Scientist: The nanobody covers a patch of helix and loop on a J domain-containing protein from Myxococcia. Numbering is sequential along each chain, without an antibody scheme.

Target: MTAESNEFVKRVAGWLQVLDHIDYYQLLQVDPRASLGQIREAYHRQSKLFHPDRYFHLADDKLKKAIYRISKRVTEAYVTLRDPRKRQFYDKQLVESERRLLRYTEQSEQQDKEEKKQQKAKTEKGRQLYQQGMQEMKRKNFVAAERTFKMAMAYEPDNELFKQLAEEAGRNIKTDYRIK

Starting binder: QVQLVESGGGLVQAGGSLRLSCAASGRTSRLLMMGWFRQAQGKEREFVATIILPKGSTYYTNSVKGRFTISRDDATNTVYLQMNSLKPEDTAIYYCAASQFTPFLREDPNSDYDYWGQGTQVTVSS

Folding the sequences together gives this model.
Amino acid sequence: MTAESNEFVKRVAGWLQVLDHIDYYQLLQVDPRASLGQIREAYHRQSKLFHPDRYFHLADDKLKKAIYRISKRVTEAYVTLRDPRKRQFYDKQLVESERRLLRYTEQSEQQDKEEKKQQKAKTEKGRQLYQQGMQEMKRKNFVAAERTFKMAMAYEPDNELFKQLAEEAGRNIKTDYRIK
Amino acid sequence: QVQLVESGGGLVQAGGSLRLSCAASGRTSRLLMMGWFRQAQGKEREFVATIILPKGSTYYTNSVKGRFTISRDDATNTVYLQMNSLKPEDTAIYYCAASQFTPFLREDPNSDYDYWGQGTQVTVSS
Repeated sequence: MTAESNEFVKRVAGWLQVLDHIDYYQLLQVDPRASLGQIREAYHRQSKLFHPDRYFHLADDKLKKAIYRISKRVTEAYVTLRDPRKRQFYDKQLVESERRLLRYTEQSEQQDKEEKKQQKAKTEKGRQLYQQGMQEMKRKNFVAAERTFKMAMAYEPDNELFKQLAEEAGRNIKTDYRIK
Repeated sequence: QVQLVESGGGLVQAGGSLRLSCAASGRTSRLLMMGWFRQAQGKEREFVATIILPKGSTYYTNSVKGRFTISRDDATNTVYLQMNSLKPEDTAIYYCAASQFTPFLREDPNSDYDYWGQGTQVTVSS
């Protein structure tokens, strides 16, 4: 084993010591505020360093498995961080879990969405109307959205979120009539 | 982003003991490694000890093994270097160092450490 190969083995060992204790930004060696361009450049750098084609000839199967595991995590980090929606969820998860949850999964995002839907309304009818009104807001159907949220207020009179959403929808209706 | 402040240096007789402290402040939750380096007059800065924060694993240069102990207090983000059986050869400025990135060349000050303290003088008289 050459001196270069020995140094690489030490690098792999160092990464393995911390792999389950670092976030994706640490894995890519970028600032958490990094731009998509900086993340892409970091991904290419890290991906080349741990590319299996450079190391598949090594006789040590445990070392090859370690390199593959790191390479997969590098790819996972990039796929998550390049998607603005997944990145936003991931950043929130880091803070809310106090860094106990360092990896993104679609299951964890879906579970968070279900929990937040249940927090939005106390009744099943209120929850249905919330979902309908939010979809109408997304499609910019503000007249329908205002009506839907006012109906949700009738089912949950003390729900301040429904009041705020009805008012927001109403403001967007008035804005549509303005000539700029 | 991370500030390191050393304390505990001073003058001590050979065979004596000192405890250095390094308090980290700022964005410390992402720190992965903290360590100590030293620089004697006219020499290059050299590795003394490091601790890998997630696992608590410790590493020492050969000349201090059995005499120096690195430890941490997670509650205060402070790392200690207990120096026993001090020798005149241990006389140096001792620097605390820290990294938020993956450690792999713990002994190389230019490769793995992003934050440095101002240093504290340790003088061991014969």

Colleague: Every structure and change in binding here is computed, not measured. Swaps are always in the binder, and each variant is compared with the template, the best design so far.

Scientist: In CDR3, Gln100 has a backbone hydrogen bond to target Gln26, Thr102 rests on target Trp15 and Val18, and Arg106 grazes target Gln17. Verdict on valine, tyrosine and histidine in their respective places?

Colleague: Predicted to be beneficial, so this becomes the template. Val100 keeps the bond, His106 has no steady contact, and Tyr102 adds target Gly14 and a backbone bond to target Gln29. The ring may cover the helix better, though no swap is isolated.

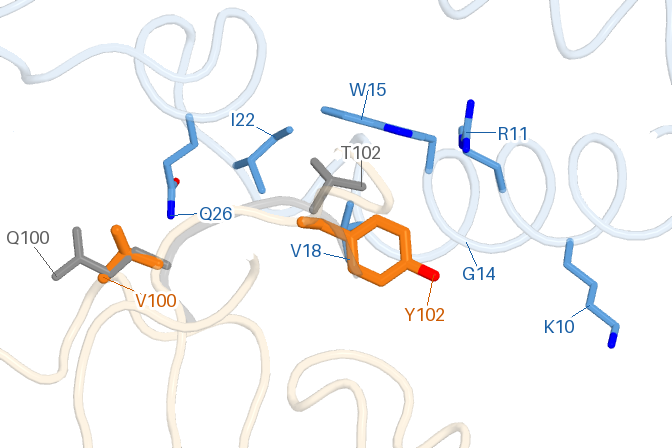
Tyrosine in place of Thr102 and valine in place of Gln100 near target Trp15, Val18 and Gln26, with old side chains gray, new ones orange and target residues blue. The close-ups each come from a single predicted structure, whose polar contacts are dashed; only those that persist from model to model count as bonds in the text.

Scientist: Arg30 in CDR1 forms a salt bridge with target Asp23. Tyrosine in place of Arg30, with tryptophan in place of Tyr102, would impair recognition. True?

Colleague: True, severely, in the prediction. No reliable pose emerges. The lost charge or the bulkier ring could be responsible.

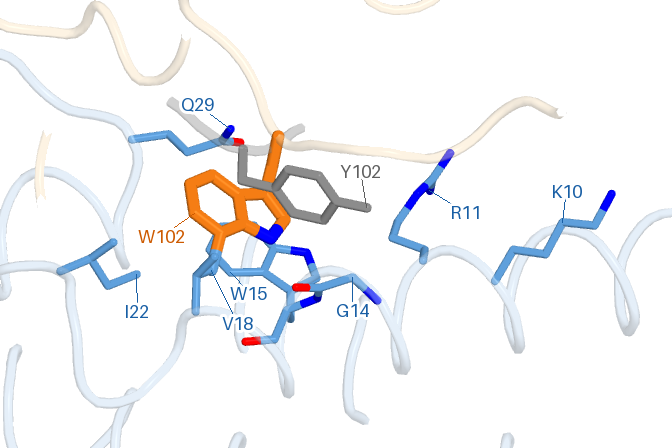
Tryptophan in place of Tyr102 near target Trp15 and Val18.

Scientist: Leu32 in CDR1 lies against target Ile22. Evaluate phenylalanine in place of Leu32: better, worse or equivalent?

Colleague: A far worse predicted binder, with no dependable placement. This hydrophobic spot probably cannot accommodate a rigid ring.

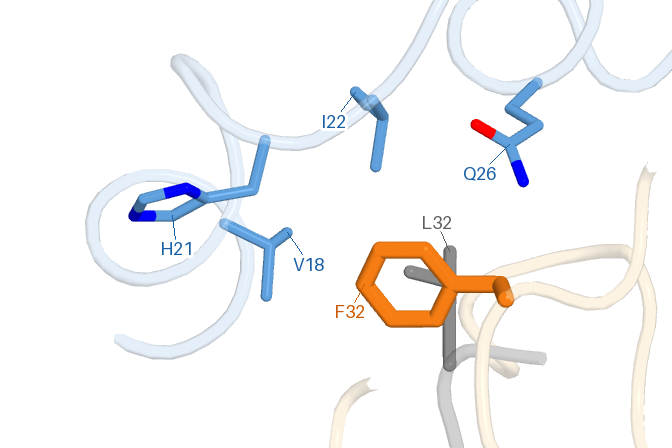
Phenylalanine in place of Leu32 near target Val18 and Ile22.

Scientist: In CDR2, Ile52 brushes target Val18 and Tyr59 hydrogen-bonds to target Gln17. What do tryptophan in place of Ile52, leucine in place of Tyr59 and glutamate in place of Tyr102 do to predicted affinity?

Colleague: They greatly reduce predicted affinity, leaving the pose uncertain. A charge against nonpolar surface at 102 is one possible cause.

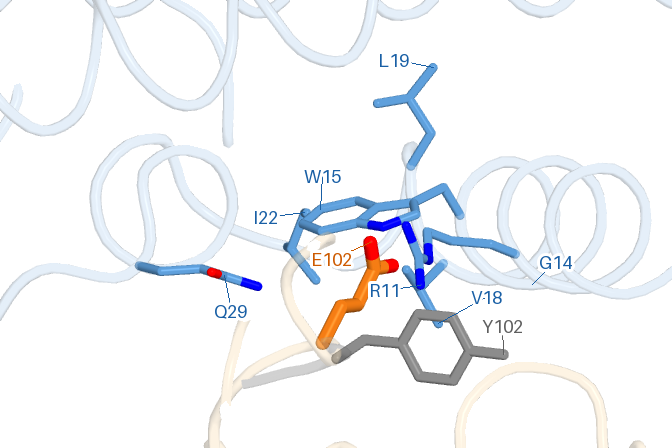
Glutamate in place of Tyr102, overlaid on the template's pose near target Trp15 and Val18.

Scientist: Leu105 touches target Gln29. Is weaker binding predicted with phenylalanine in place of Leu105, methionine in place of Arg30 and leucine in place of Tyr102?

Colleague: Yes, much weaker binding is predicted, without a trustworthy pose. Greasy side chains may be poor substitutes for the salt bridge and tyrosine ring.

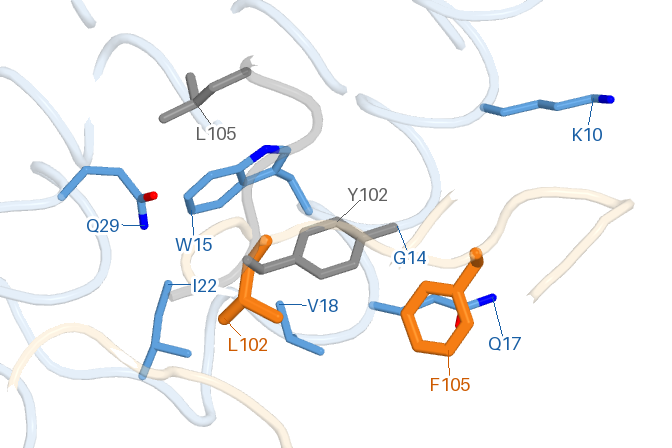
Leucine in place of Tyr102 and phenylalanine in place of Leu105 near target Trp15 and Gln29.

Scientist: Ser29 grazes target Arg99, and Ser57 hydrogen-bonds to target Gln17. Do glutamate in place of Ser29, aspartate in place of Arg30 and asparagine in place of Ser57 improve computed binding?

Colleague: No, predicted binding is far worse, and the pose is unresolved. Asp30 might repel target Asp23.

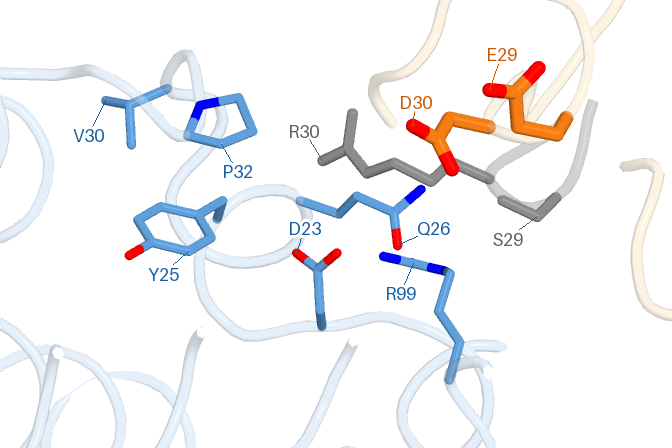
Aspartate in place of Arg30 and glutamate in place of Ser29 near target Asp23 and Arg99.

Scientist: Phe101 spans target Gln26, Gln29 and Val30. Verdict on valine in place of Phe101?

Colleague: Detrimental in the prediction, with no convincing pose. Valine likely lacks the ring's breadth.

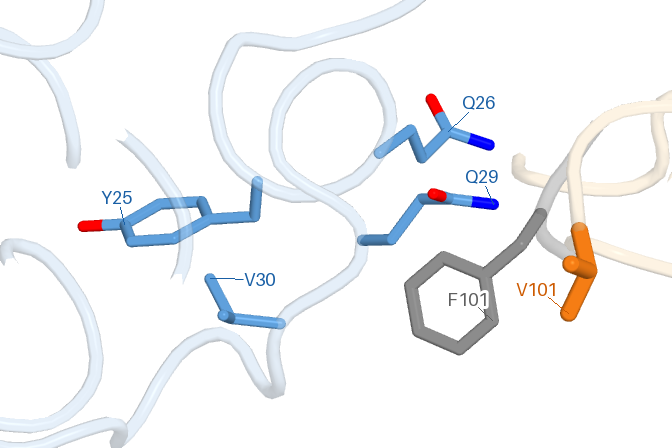
Valine in place of Phe101 near target Gln26, Gln29 and Val30.

Scientist: Ser111 and Asp112 make no steady target contact. Aspartate in place of Ser111, with lysine in place of Asp112, would impair recognition. True?

Colleague: Not true; predicted recognition improves, and both swaps join the template. Lys112 hydrogen-bonds to target Gln29, while Pro103 gains target Arg11 and Trp15, and Leu105 gains target Phe8. Tyr59 loses its bond and Phe101 loses target Val30, but CDR3 may sit better overall.

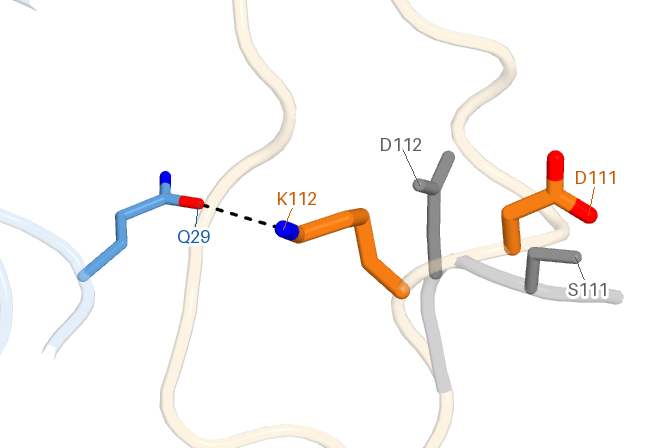
Lysine in place of Asp112 and aspartate in place of Ser111, shown with target Gln29.

Scientist: Met33 and Asn110 also lack steady contacts. How do you rate isoleucine in place of Met33 with glutamate in place of Asn110?

Colleague: A worse predicted binder. Neither new residue engages the target, yet Tyr102 loses target Arg11 and Val18, suggesting an indirect effect on the loop.

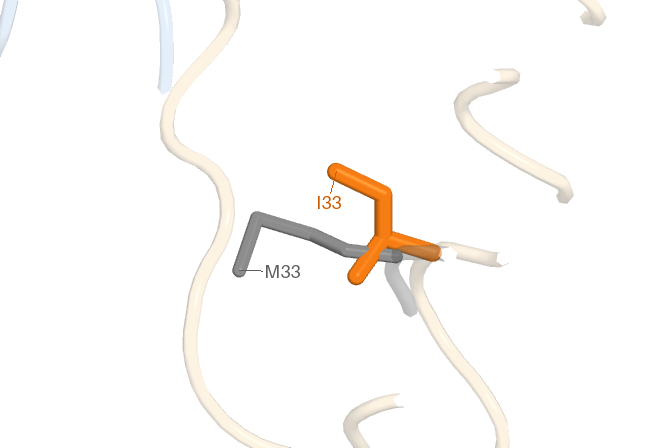
Isoleucine in place of Met33, with no target residue close enough to draw.

Scientist: Pro109 leans on target Arg11. What does arginine in place of Pro109, with glutamate in place of Asn110, do to modelled affinity?

Colleague: Predicted affinity falls. Arg109 finds no steady partner, and Tyr102 and Pro103 lose target Arg11. Proline's rigidity may support the loop, though the other swap could matter.

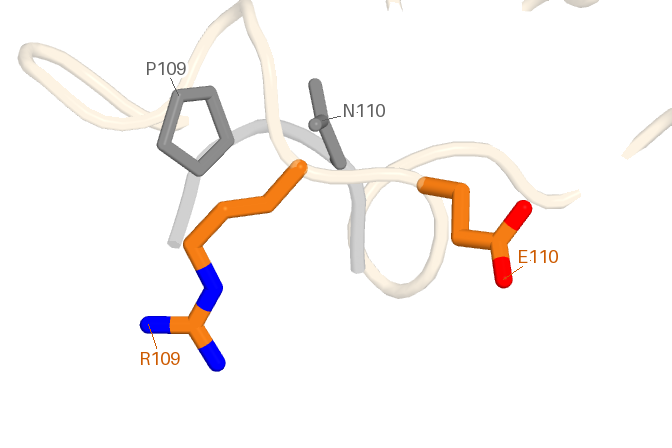
Arginine in place of Pro109 and glutamate in place of Asn110, with the old binder overlaid on the new pose.

Scientist: Glu107 has a backbone hydrogen bond to target Arg11. Is weaker binding expected with tyrosine in place of Glu107 and glutamate in place of Asn110?

Colleague: Yes, far weaker binding is expected. The pose shifts, Tyr107 meets target Glu7, and Tyr102 leaves target Arg11, Trp15 and Val18, apparently a poor trade.

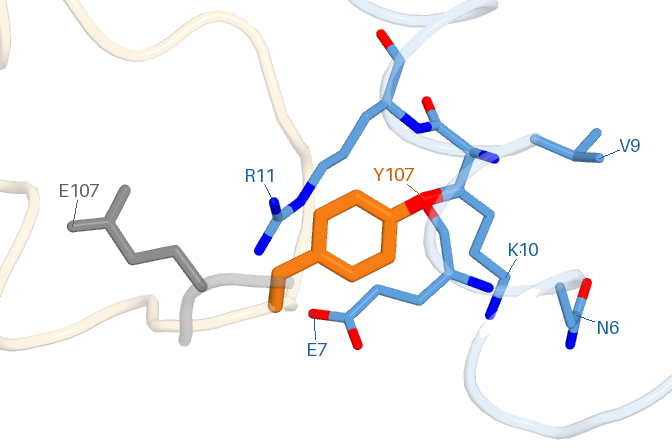
Tyrosine in place of Glu107 near target Glu7 and Arg11, with the old binder overlaid on the new pose.

Scientist: Does tyrosine in place of Glu107 improve predicted binding by itself?

Colleague: No, predicted binding worsens, though less sharply, so Glu110 seemingly adds harm in that pair. Tyr107 only skims target Glu7 and Arg11, and the backbone bond disappears. An acid may better suit that arginine.

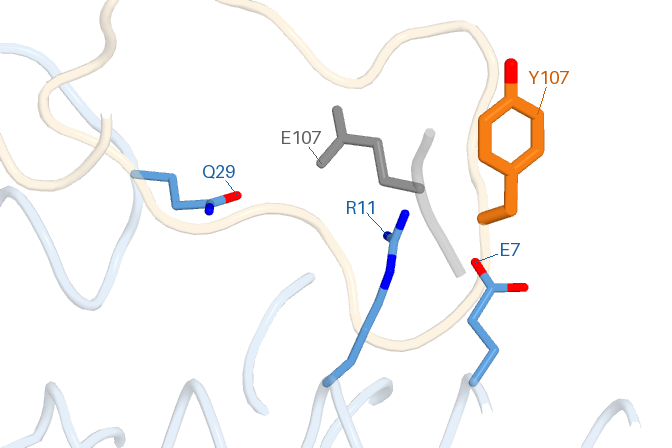
Tyrosine in place of Glu107 near target Glu7, Arg11 and Gln29.

Scientist: Phe101 and Lys112 both contact target Gln29. Verdict on leucine in place of Phe101 with arginine in place of Lys112?

Colleague: Strongly detrimental as modelled, with no reliable pose. Losing the ring fits the valine result, but arginine may contribute.

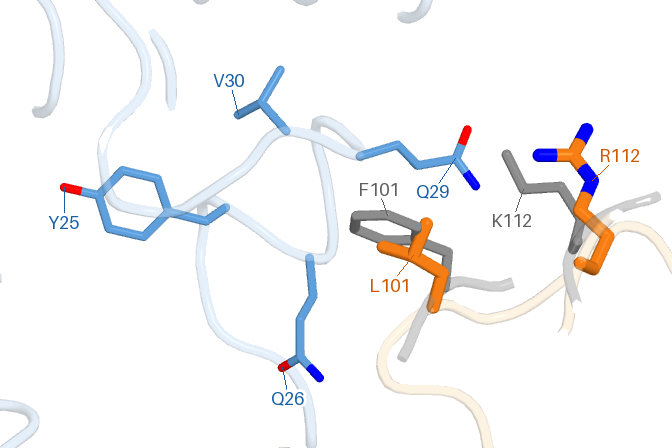
Leucine in place of Phe101 and arginine in place of Lys112 near target Gln26 and Gln29.

Scientist: Lys55 brushes target Gln17 and His21. Glutamate in place of Lys55, aspartate in place of Ser29 and phenylalanine in place of Ile52 would impair recognition. True?

Colleague: True, predicted recognition suffers. Asp29 reaches target Arg99 and Phe52 settles on target Val18, but Leu32 loses Val18 and Ser57 loses its bond. The new ring may displace useful contacts.

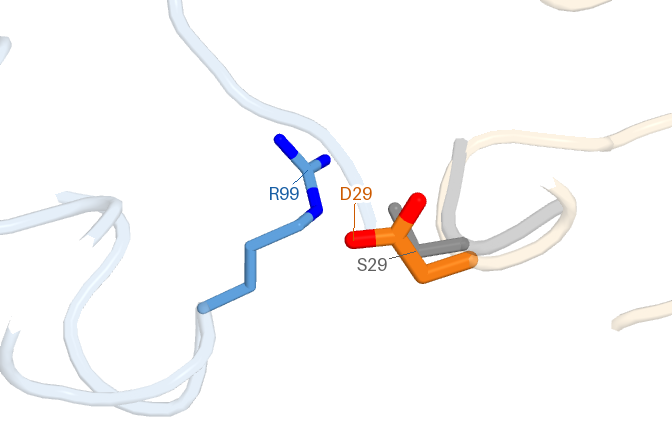
Aspartate in place of Ser29 near target Arg99.

Scientist: Tyr102 covers target Arg11, Gly14, Trp15 and Val18. Evaluate phenylalanine in place of Tyr102 with tyrosine in place of Lys112.

Colleague: A worse predicted binder. Phe102 keeps everything except Arg11, and Tyr112 loses the bond to target Gln29. Either loss could explain it.

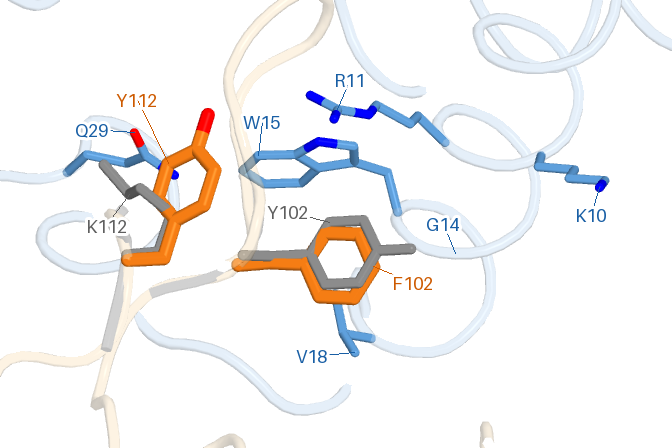
Phenylalanine in place of Tyr102 and tyrosine in place of Lys112 near target Arg11, Trp15 and Gln29.

Scientist: Phe104 touches target Trp15, Gln29, Gln46 and Leu49, and its backbone bonds to target Arg11. What does glycine in place of Phe104 do to computed affinity?

Colleague: It raises predicted affinity and enters the template. Only the backbone bond remains, while Phe101 regains target Val30. The contacts hardly explain this; glycine may relieve crowding or strain.

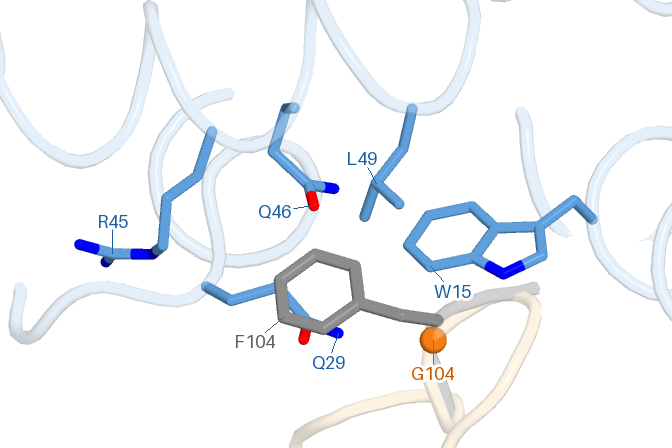
Glycine in place of Phe104 near target Trp15, Gln29, Gln46 and Leu49.

Scientist: Leu32 rests on target Val18 and Ile22. Would weaker binding be predicted with glutamate in place of Leu32 and aspartate in place of Ser29?

Colleague: Yes, far weaker binding is predicted, with no credible pose. Burying a charge against those hydrophobic residues is a likely cause.

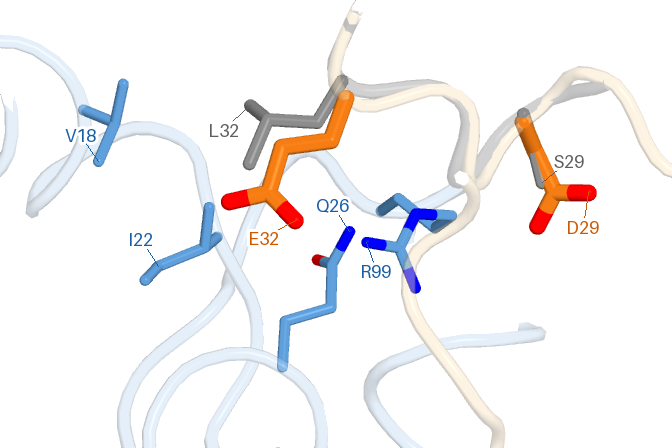
Glutamate in place of Leu32 and aspartate in place of Ser29, overlaid on the template's pose near target Val18, Ile22 and Arg99.

Scientist: Which design is best overall?

Colleague: The one carrying Val100, Tyr102, Gly104, His106, Asp111 and Lys112. It is predicted to bind far better than the start, with a confidently modelled interface.

Final binder: QVQLVESGGGLVQAGGSLRLSCAASGRTSRLLMMGWFRQAQGKEREFVATIILPKGSTYYTNSVKGRFTISRDDATNTVYLQMNSLKPEDTAIYYCAASVFYPGLHEDPNDKYDYWGQGTQVTVSS

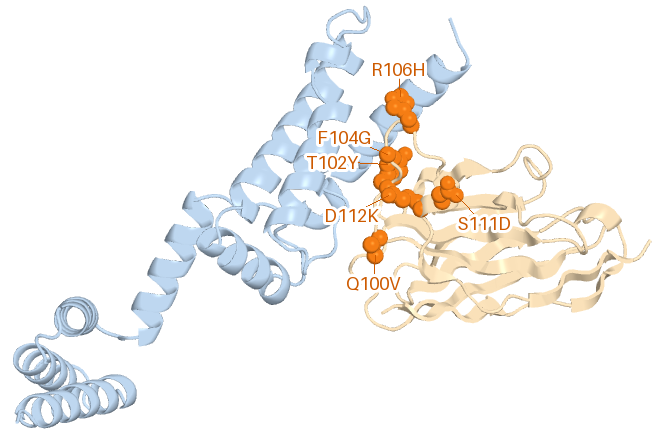
The final complex, with target pale blue, binder pale orange and changed side chains as orange spheres.

Scientist: What does this target want from a binder?

Colleague: The predictions favor aromatic rings at binder positions 101 and 102: phenylalanine across target Gln26, Gln29 and Val30, and tyrosine along the Trp15 helix. They favor leucine at 32 against target Val18 and Ile22, glycine at 104, and glutamate at 107 beside target Arg11. Arg30 pairing with target Asp23, Leu105 against target Phe8 and Lys112 bonding to target Gln29 complete the picture, though none is varied alone. They disfavor a ring or acid at 32, aliphatic replacements at 101, tyrosine at 107 and probably glutamate at 110. Extra contacts help little if they unsettle the loops.